Our target was a bacterial folate metabolism protein of the CADD family, with this sequence: MTTMTITNPLDLRIKQVLEEKSLLKHEFYREWTEGTLPKAKIREYTRQYFHFETAFPRFLSAIHTRTDSLRIRQLLLANLWDEEYGDRNHATLWLDFAAALGVKEKDVRGAKLNPETRALIDHFSSEAHEAPIGEALATLFAYEGQVPAVAFEKIRGLHQHYGLVPDQFQFFSVHIVSDIAHSNAELEALSESCMDDDAVVQATSDACDKLLAFLDGCYAYSGAN

Its site was a mostly helical surface, addressed by two helices of a 63-residue minibinder that started as: MTRAERMYERLKGQAEEIYQEMLEEPKAELGGDEEAIATIKEDIAFIYELTLEAIRMIVAKNQ

Folding the sequences together gives this model.
């Protein structure tokens, strides 16, 4: 018996999965952090990721409609508000980032989805609409729990290696803040809703696999633009 | 404290936990490389100020 930690055992298992399957270990982000990722792959990422970003509020809505817990409904509502409310919503901030890299809004919105992008969106949608609430929340947490650290490293790389300035990466600075709150709420909510610890851990792992495969698709891009 | 001030302090506190963790790992890995450590500290401080500005924007949006 090691430490007198007060950490919930399920939370520890979930965080271990995120560490083992961390997005930051993927060559896409390793090369981003080092400044060796070709800009064309970052531009492709701006086109592909937009569709996951704009789908994410619908995952929140799908879970919100399926739970009787007022507490969980309120946490999801707050997340929805942060994502979609206002003229300067998260989708708009992403389009500003894409524009900073020379990617037009019409090309972002009209992009042909990689098979991996479609699989990611379909997986998160299926979990949000059909999985037990704890597993659905774990699927969202697999992403949002990584976002603050990933966003930090993206800002560092964009500023140091790609010449972007703060107004051009506001999406990421906002998400450092908002996704700390969202992921903490999701972790608490999934712990309350969990009926099967192993299934929740597996849902986290499966979501991480889909997120890593999405990066494979962006990394494979070989176009010039 | 006002509602806005409570929200700001809560979000700032959460962000500080992450930034403290980011500072400890580079110090351990870089050892005595003072120039590398100073550069990372500057990057962290820069991004921390952007985070505080983002917190203010989020608080204002929720008033």
């Amino acid at each position: 018996m090691t430490t007198m930690t007060i950490t919930n055992p399920l939370d520890l298992r979930i965080k271990q999965v995120l560490e083992e399957k961390s997005l930051l270990k993927h060559e896409f982000y390793r090369e981003w952090t080092e400044g060796t990722l070709p800009k064309a792959k970052i531009r492709e990422y701006t086109r592909q990721y937009f569709h996951f970003e704009t789908a994410f509020p619908r995952f929140l809505s799908a879970i919100h409609t399926r739970t009787d817990s007022l507490r969980i409904r309120q946490l999801l509502l707050a997340n929805l508000w942060d994502e979609e409310y206002g003229d300067r919503n998260h989708a708009t901030l992403w389009l500003d980032f894409a524009a900073a890299l020379g990617v037009k809004e019409k090309d972002v919105r009209g992009a042909k989805l990689n098979p991996e992008t479609r699989a990611l969106i379909d997986h998160f949608s299926s979990e949000a609409h059909e999985a037990p609430i704890g597993e659905a929340l774990a699927t969202l947490f697999a992403y949002e729990g990584q976002v603050p650290a990933v966003a930090f490293e993206k800002i560092r790389g964009l500023h140091q290696h790609y010449g972007l300035v703060p107004d051009q990466f506001q999406f990421f600075s906002v998400h450092i803040v908002s996704d700390i709150a969202h992921s903490n709420a999701e972790l608490e909510a999934l712990s309350e809703s969990c009926m099967d610890d192993d299934a929740v851990v597996q849902a986290t792992s499966d979501a991480c696999d889909k997120l890593l495969a999405f990066l494979d698709g962006c990394y494979a891009y070989s176009g010039a633009n | 404290m006002t509602r806005a001030e409570r929200m700001y302090e809560r979000l700032k506190g959460q962000a500080e936990e992450i930034y403290q963790e980011m500072l400890e790992e580079p110090k351990a890995e870089l050892g005595g490389d003072e120039e590398a450590i100073a550069t990372i500290k500057e990057d962290i401080a820069f991004i921390y100020e952007l985070t505080l500005e983002a917190i203010r924007m989020i608080v204002a949006k929720n008033q």

On the target, Phe152, Ile176, Val177 and Ile180 offered hydrophobic surface, with Glu153 and Arg156 placing charges beside Phe152. Every structure and outcome here came from computation, with nothing measured. Each round made substitutions in the working design, meaning the best binder so far.

In round one, the variant combining Ile47 to Ala and Asn62 to Met was predicted to lose a great deal of strength against the start. Ile47, on the second helix, had rested against the target's Phe152, Ile155 and Arg156, while Asn62 had hydrogen-bonded to its Trp81. The variant could not be placed reliably, so a cavity left by alanine was only a possible explanation. We kept the start.

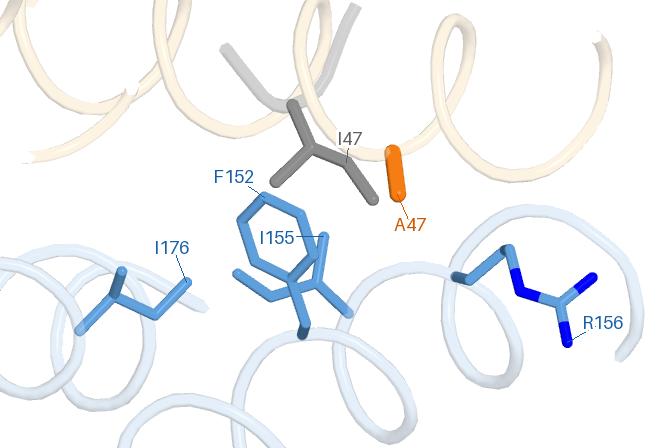
Ile47 to Ala is shown with the old side chain gray, the new one orange, and target residues, including Phe152, Ile155 and Arg156, blue. Dashes in these pictures mark polar contacts in a single prediction; the discussion ignores those that don't recur across predictions.

Round two set Ala15 to Val and Met22 to Arg against the working design, and the prediction came back better. On the first helix, valine reached the target's Val177, while arginine kept methionine's contact with Phe152 and added a salt bridge to Glu153. The binder's Thr51 also settled against the target's Ile176 and Val177. Either substitution might have helped, and both went forward.

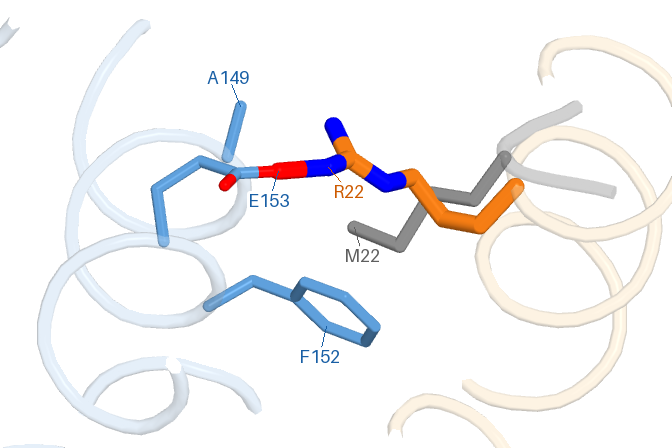
Met22 to Arg appears beside the target's Ala149, Phe152 and Glu153.

In round three, adding Asp43 to Trp and Asn62 to Arg was expected to make binding far weaker, and neither stayed. Tryptophan still touched the target's Arg156 but gave up aspartate's salt bridge to it and hydrogen bond to Gln160. A new salt bridge from Arg62 to the target's Asp82 apparently could not compensate.

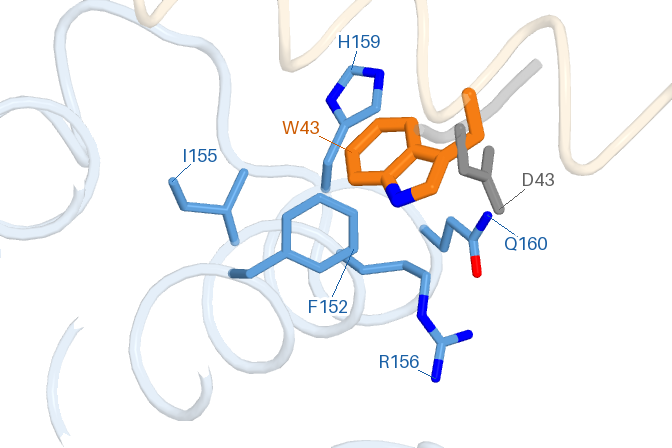
Asp43 to Trp appears near the target's Arg156, His159 and Gln160.

The round-four variant, Ile18 to Phe with Arg22 back to Met, gained predicted strength and became the working design. Where isoleucine had met only the target's Ile180, the broader ring also covered Pro148, Ala149 and Ile176. That hydrophobic coverage plausibly outweighed losing Arg22's salt bridge and Thr51's packing, though the substitutions were not separated.

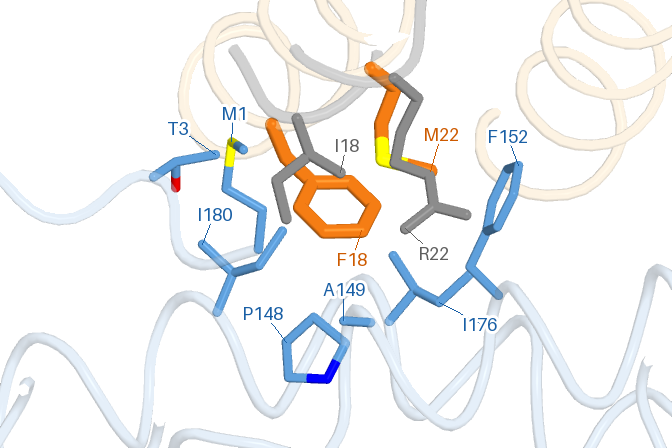
Ile18 to Phe and Arg22 to Met appear with the target's Pro148, Ala149, Phe152, Ile176 and Ile180.

Round five compared Pro26 to His with the working design, and computed binding improved. Proline had made no lasting contact, whereas histidine's polar ring hydrogen-bonded to the target's Glu153. Elsewhere in the binder, Ile40 reached the target's Phe152 and Thr51 regained its packing, although Ile47 left the target's Arg156. This lone substitution earned the credit and was kept.

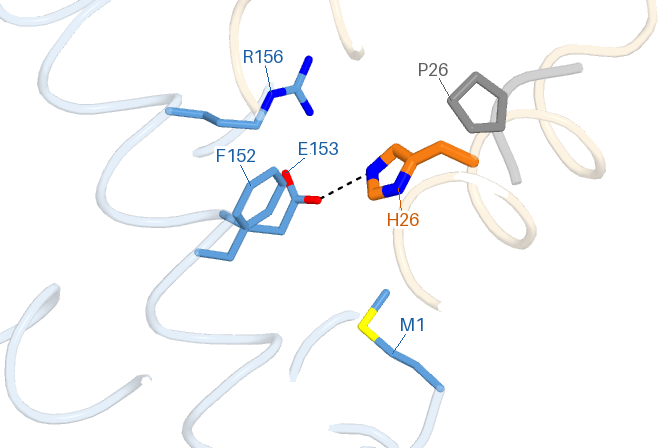
Pro26 to His is drawn beside the target's Phe152, Glu153 and Arg156.

Adding Glu25 to Val and Ile58 to Tyr in round six was predicted to make little difference, so neither was retained. Position 25 hardly engaged the target either way. Tyrosine extended beyond the target's Val177 to Asp82, Ala181 and His182, but the binder's Leu11 and Val15 slipped off Val177, perhaps offsetting the gain.

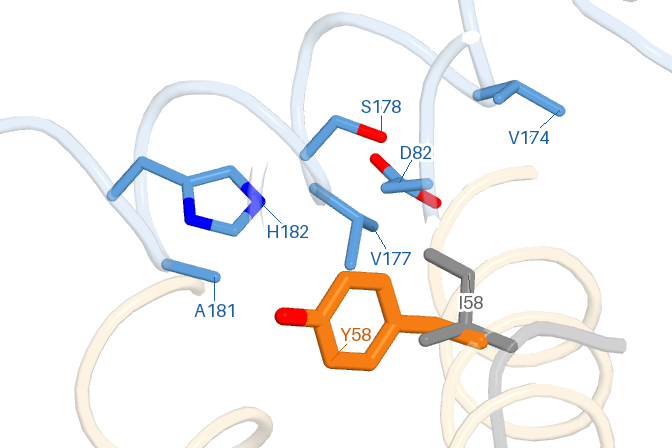
Ile58 to Tyr appears among the target's Asp82, Val177, Ala181 and His182.

In round seven, the variant with Tyr19 to Leu and Phe46 to Met gained modelled strength, and both were carried forward. Leucine still lay against the target's Phe152, and methionine against its His159 and Pro166, so their own contacts did not explain the gain. Slimmer side chains may have let the helices settle, since the binder's His26 now also touched the target's Phe152 and hydrogen-bonded to Arg156.

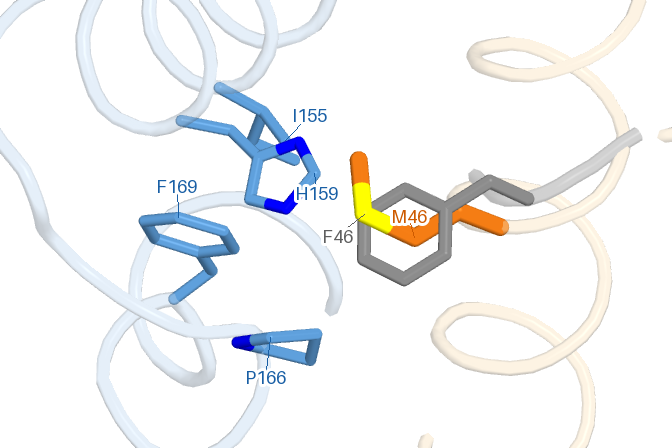
Phe46 to Met is drawn with the target's Ile155, His159, Pro166 and Phe169.

Round eight weighed Gln14 to Val and Lys61 to Arg against the working design, and the prediction was roughly a tie. Valine preserved the contact with the target's Ile180. Arginine, like lysine, hydrogen-bonded to the target's backbone at Asp82 and Tyr85, though it no longer leaned on Trp81 and Tyr85. We took neither.

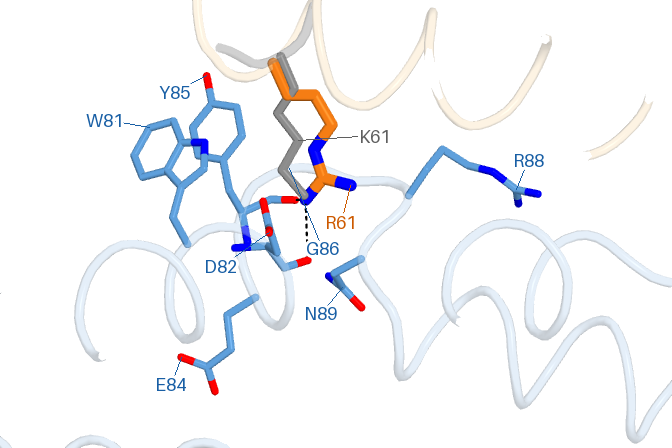
Lys61 to Arg appears beside the target's Trp81, Asp82 and Tyr85.

In round nine, adding Thr39 to Lys and Thr51 to Leu was expected to leave binding much the same, and the working design stood. Thr39 had only grazed the target, and lysine found no steady partner. Leucine kept the target's Ile176 and Val177 and added Ser173, but the binder's Gln14 and Val15 lost contacts, suggesting an even trade.

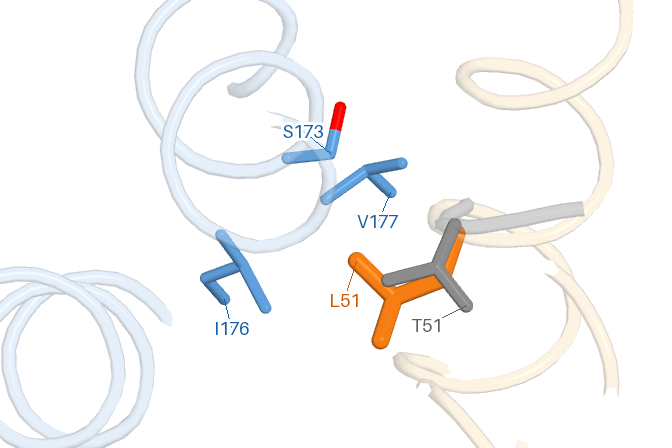
Thr51 to Leu is shown against the target's Ser173, Ile176 and Val177.

The round-ten variant, Asp43 to Thr with Thr51 to Trp, lost much of its predicted strength and was dropped. Neutral threonine forfeited the salt bridge to the target's Arg156 and the hydrogen bond to Gln160. Tryptophan touched more of the target, but the binder's Leu11, Gln14 and Phe18 all lost contacts, as though its bulk had pushed the first helix away.

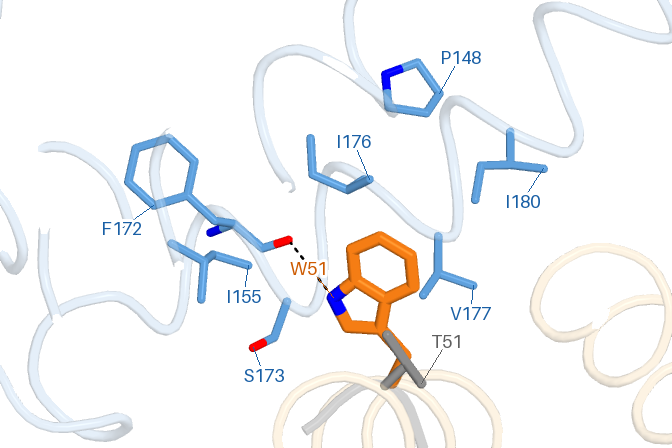
Thr51 to Trp appears among the target's Ile155, Ser173, Ile176, Val177 and Ile180.

Round eleven put Leu11 to Ile and Met22 to Tyr against the working design, and the computed result was far worse. Isoleucine, branching closer to the backbone, nearly lost the target's Val177. Tyrosine hydrogen-bonded to the target's Glu153 but left Ala149, and seemed to displace the binder's His26 from Glu153 and Phe152. Both were discarded.

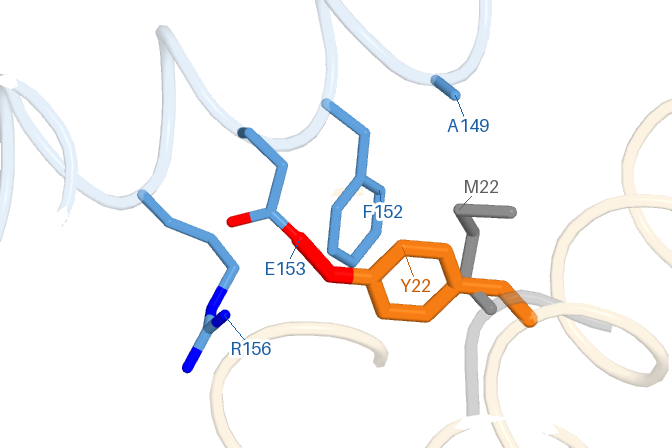
Met22 to Tyr is drawn near the target's Ala149, Phe152 and Glu153.

Introducing His26 to Lys in round twelve was predicted to leave binding about level, so histidine stayed. Lysine exchanged histidine's hydrogen bonds and ring packing for a salt bridge to the target's Glu153. It also brought positive charge near the target's Arg156, which may have cancelled any benefit.

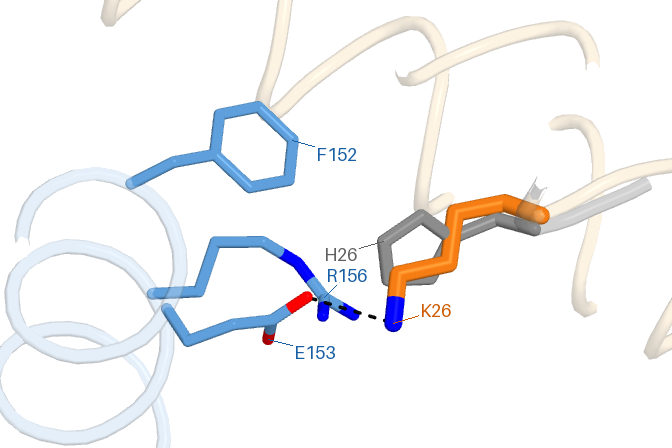
His26 to Lys appears with the target's Phe152, Glu153 and Arg156.

In round thirteen, the variant carrying Leu19 to Met and Ile40 to Trp lost modelled strength and was set aside. Both positions still met the target's Phe152, and position 40 its Arg156. However, the binder's His26 lost its hold on those same residues, possibly crowded out by tryptophan.

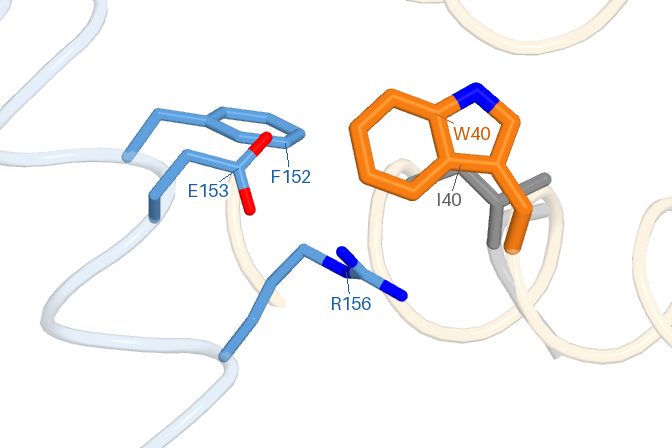
Ile40 to Trp is shown near the target's Phe152, Glu153 and Arg156.

Round fourteen compared Phe18 to Ala and Ala54 to Leu with the working design, and predicted binding fell sharply. Of the target patch under the ring, alanine retained only Ile180. Leu54 added the target's Ser173 to its Val174 contact. Uncovering the hydrophobic patch seemed the likelier cause, and neither substitution was kept.

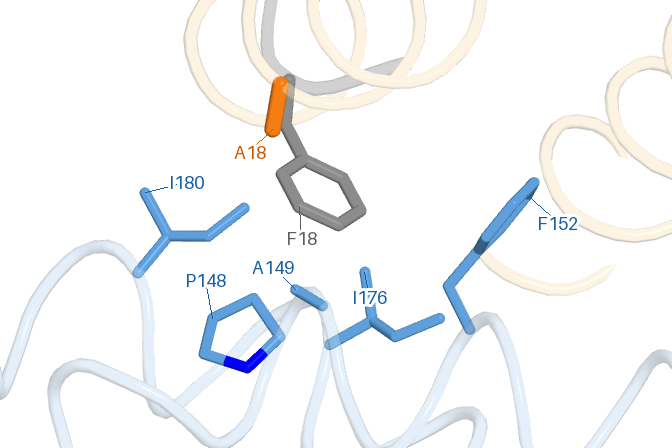
Phe18 to Ala appears over the target's Pro148, Ala149, Phe152, Ile176 and Ile180.

In round fifteen, introducing Met22 to Trp alone was expected to weaken binding, so methionine remained. Like tyrosine, tryptophan hydrogen-bonded to the target's Glu153 and left Ala149, while the binder's His26 lost its packing and hydrogen bonds. A bulky ring here apparently cost its neighbour more than it contributed.

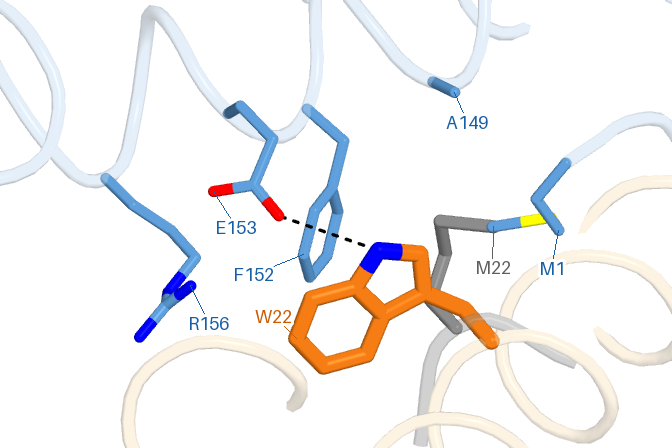
Met22 to Trp is drawn beside the target's Ala149, Phe152, Glu153 and Arg156.

The Asn62 to Leu variant of round sixteen roughly kept the working design's predicted strength and was not adopted. Asparagine, near the binder's end, by then only brushed the target's Trp81 and Asp82, and leucine only brushed Trp81, so little seemed at stake.

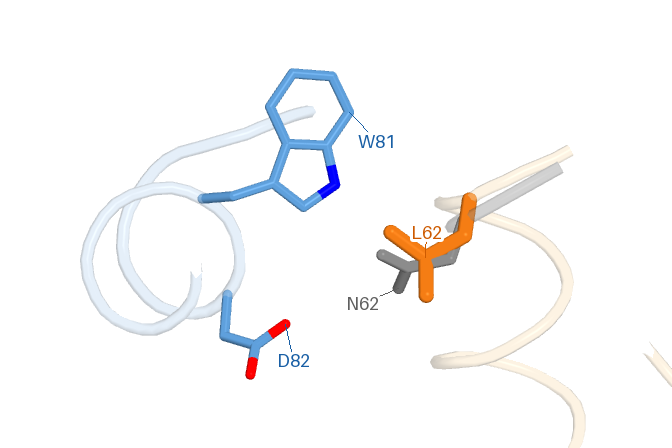
Asn62 to Leu appears near the target's Trp81 and Asp82.

Round seventeen set Ala54 to Thr against the working design, and the two were computed to be about equivalent. Threonine kept the target's Val174, reached Val177 and hydrogen-bonded to Ser173. The binder's Leu50 and Thr51 meanwhile lost the target's Pro166 and Ile176 respectively, perhaps balancing the gains. Alanine stayed.

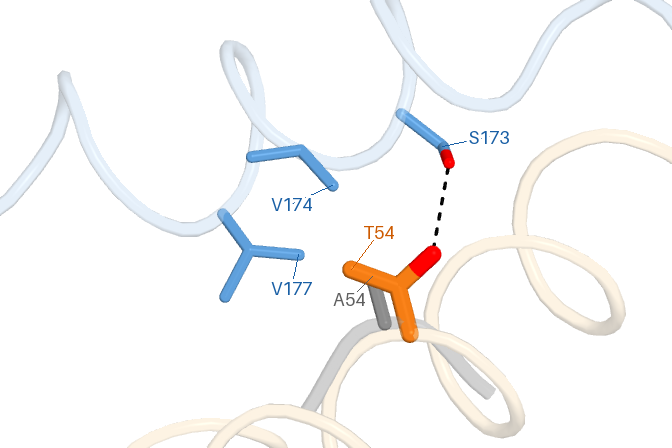
Ala54 to Thr is shown with the target's Ser173, Val174 and Val177.

In round eighteen, adding Thr39 to Arg was predicted to make no real difference, and it was left out. Threonine had merely skimmed the target's Gln160, and arginine, despite its reach, found no lasting contact.

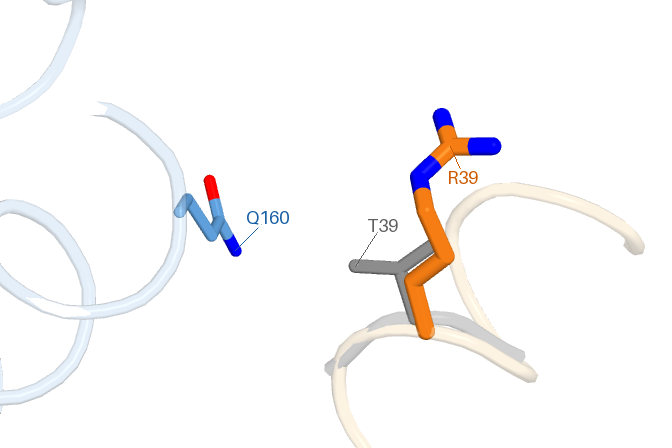
Thr39 to Arg appears near the target's Gln160.

The best design overall was therefore that of round seven, predicted to bind far better than the start. It carried Ala15 to Val, Ile18 to Phe, Tyr19 to Leu, Pro26 to His and Phe46 to Met: MTRAERMYERLKGQVEEFLQEMLEEHKAELGGDEEAIATIKEDIAMIYELTLEAIRMIVAKNQ

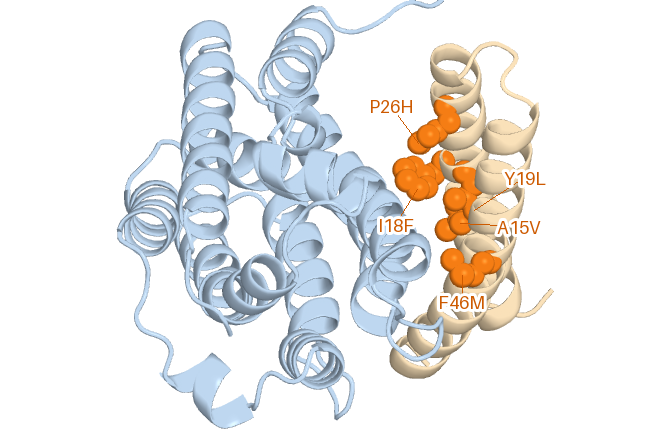
The whole final complex shows the target in pale blue and the binder in pale orange, with side chains that differ from the start as orange spheres.

So what did this target want from a binder? The predictions favored a broad hydrophobic face. An aromatic ring at binder position 18 covered the target patch around Pro148 and Ile176, while the binder's Leu19, flexible Met22 and Ile47 gathered around the target's Phe152. The binder's Leu11 and Val15 met the target's Val177, and its Met46 lay on the target's His159 and Pro166. Most of these were varied in pairs, leaving their individual shares uncertain.

The predictions also favored polar partners for the target's charges: aspartate at binder position 43 for Arg156, and histidine at 26 for Glu153, with lysine doing about as well. They argued against shrinking 18 or 47 to alanine, removing the acid at 43, or placing bulky rings at 22, and perhaps at 40 and 51. Extra contacts brought no predicted reward where they seemed merely to replace those a neighbour already made.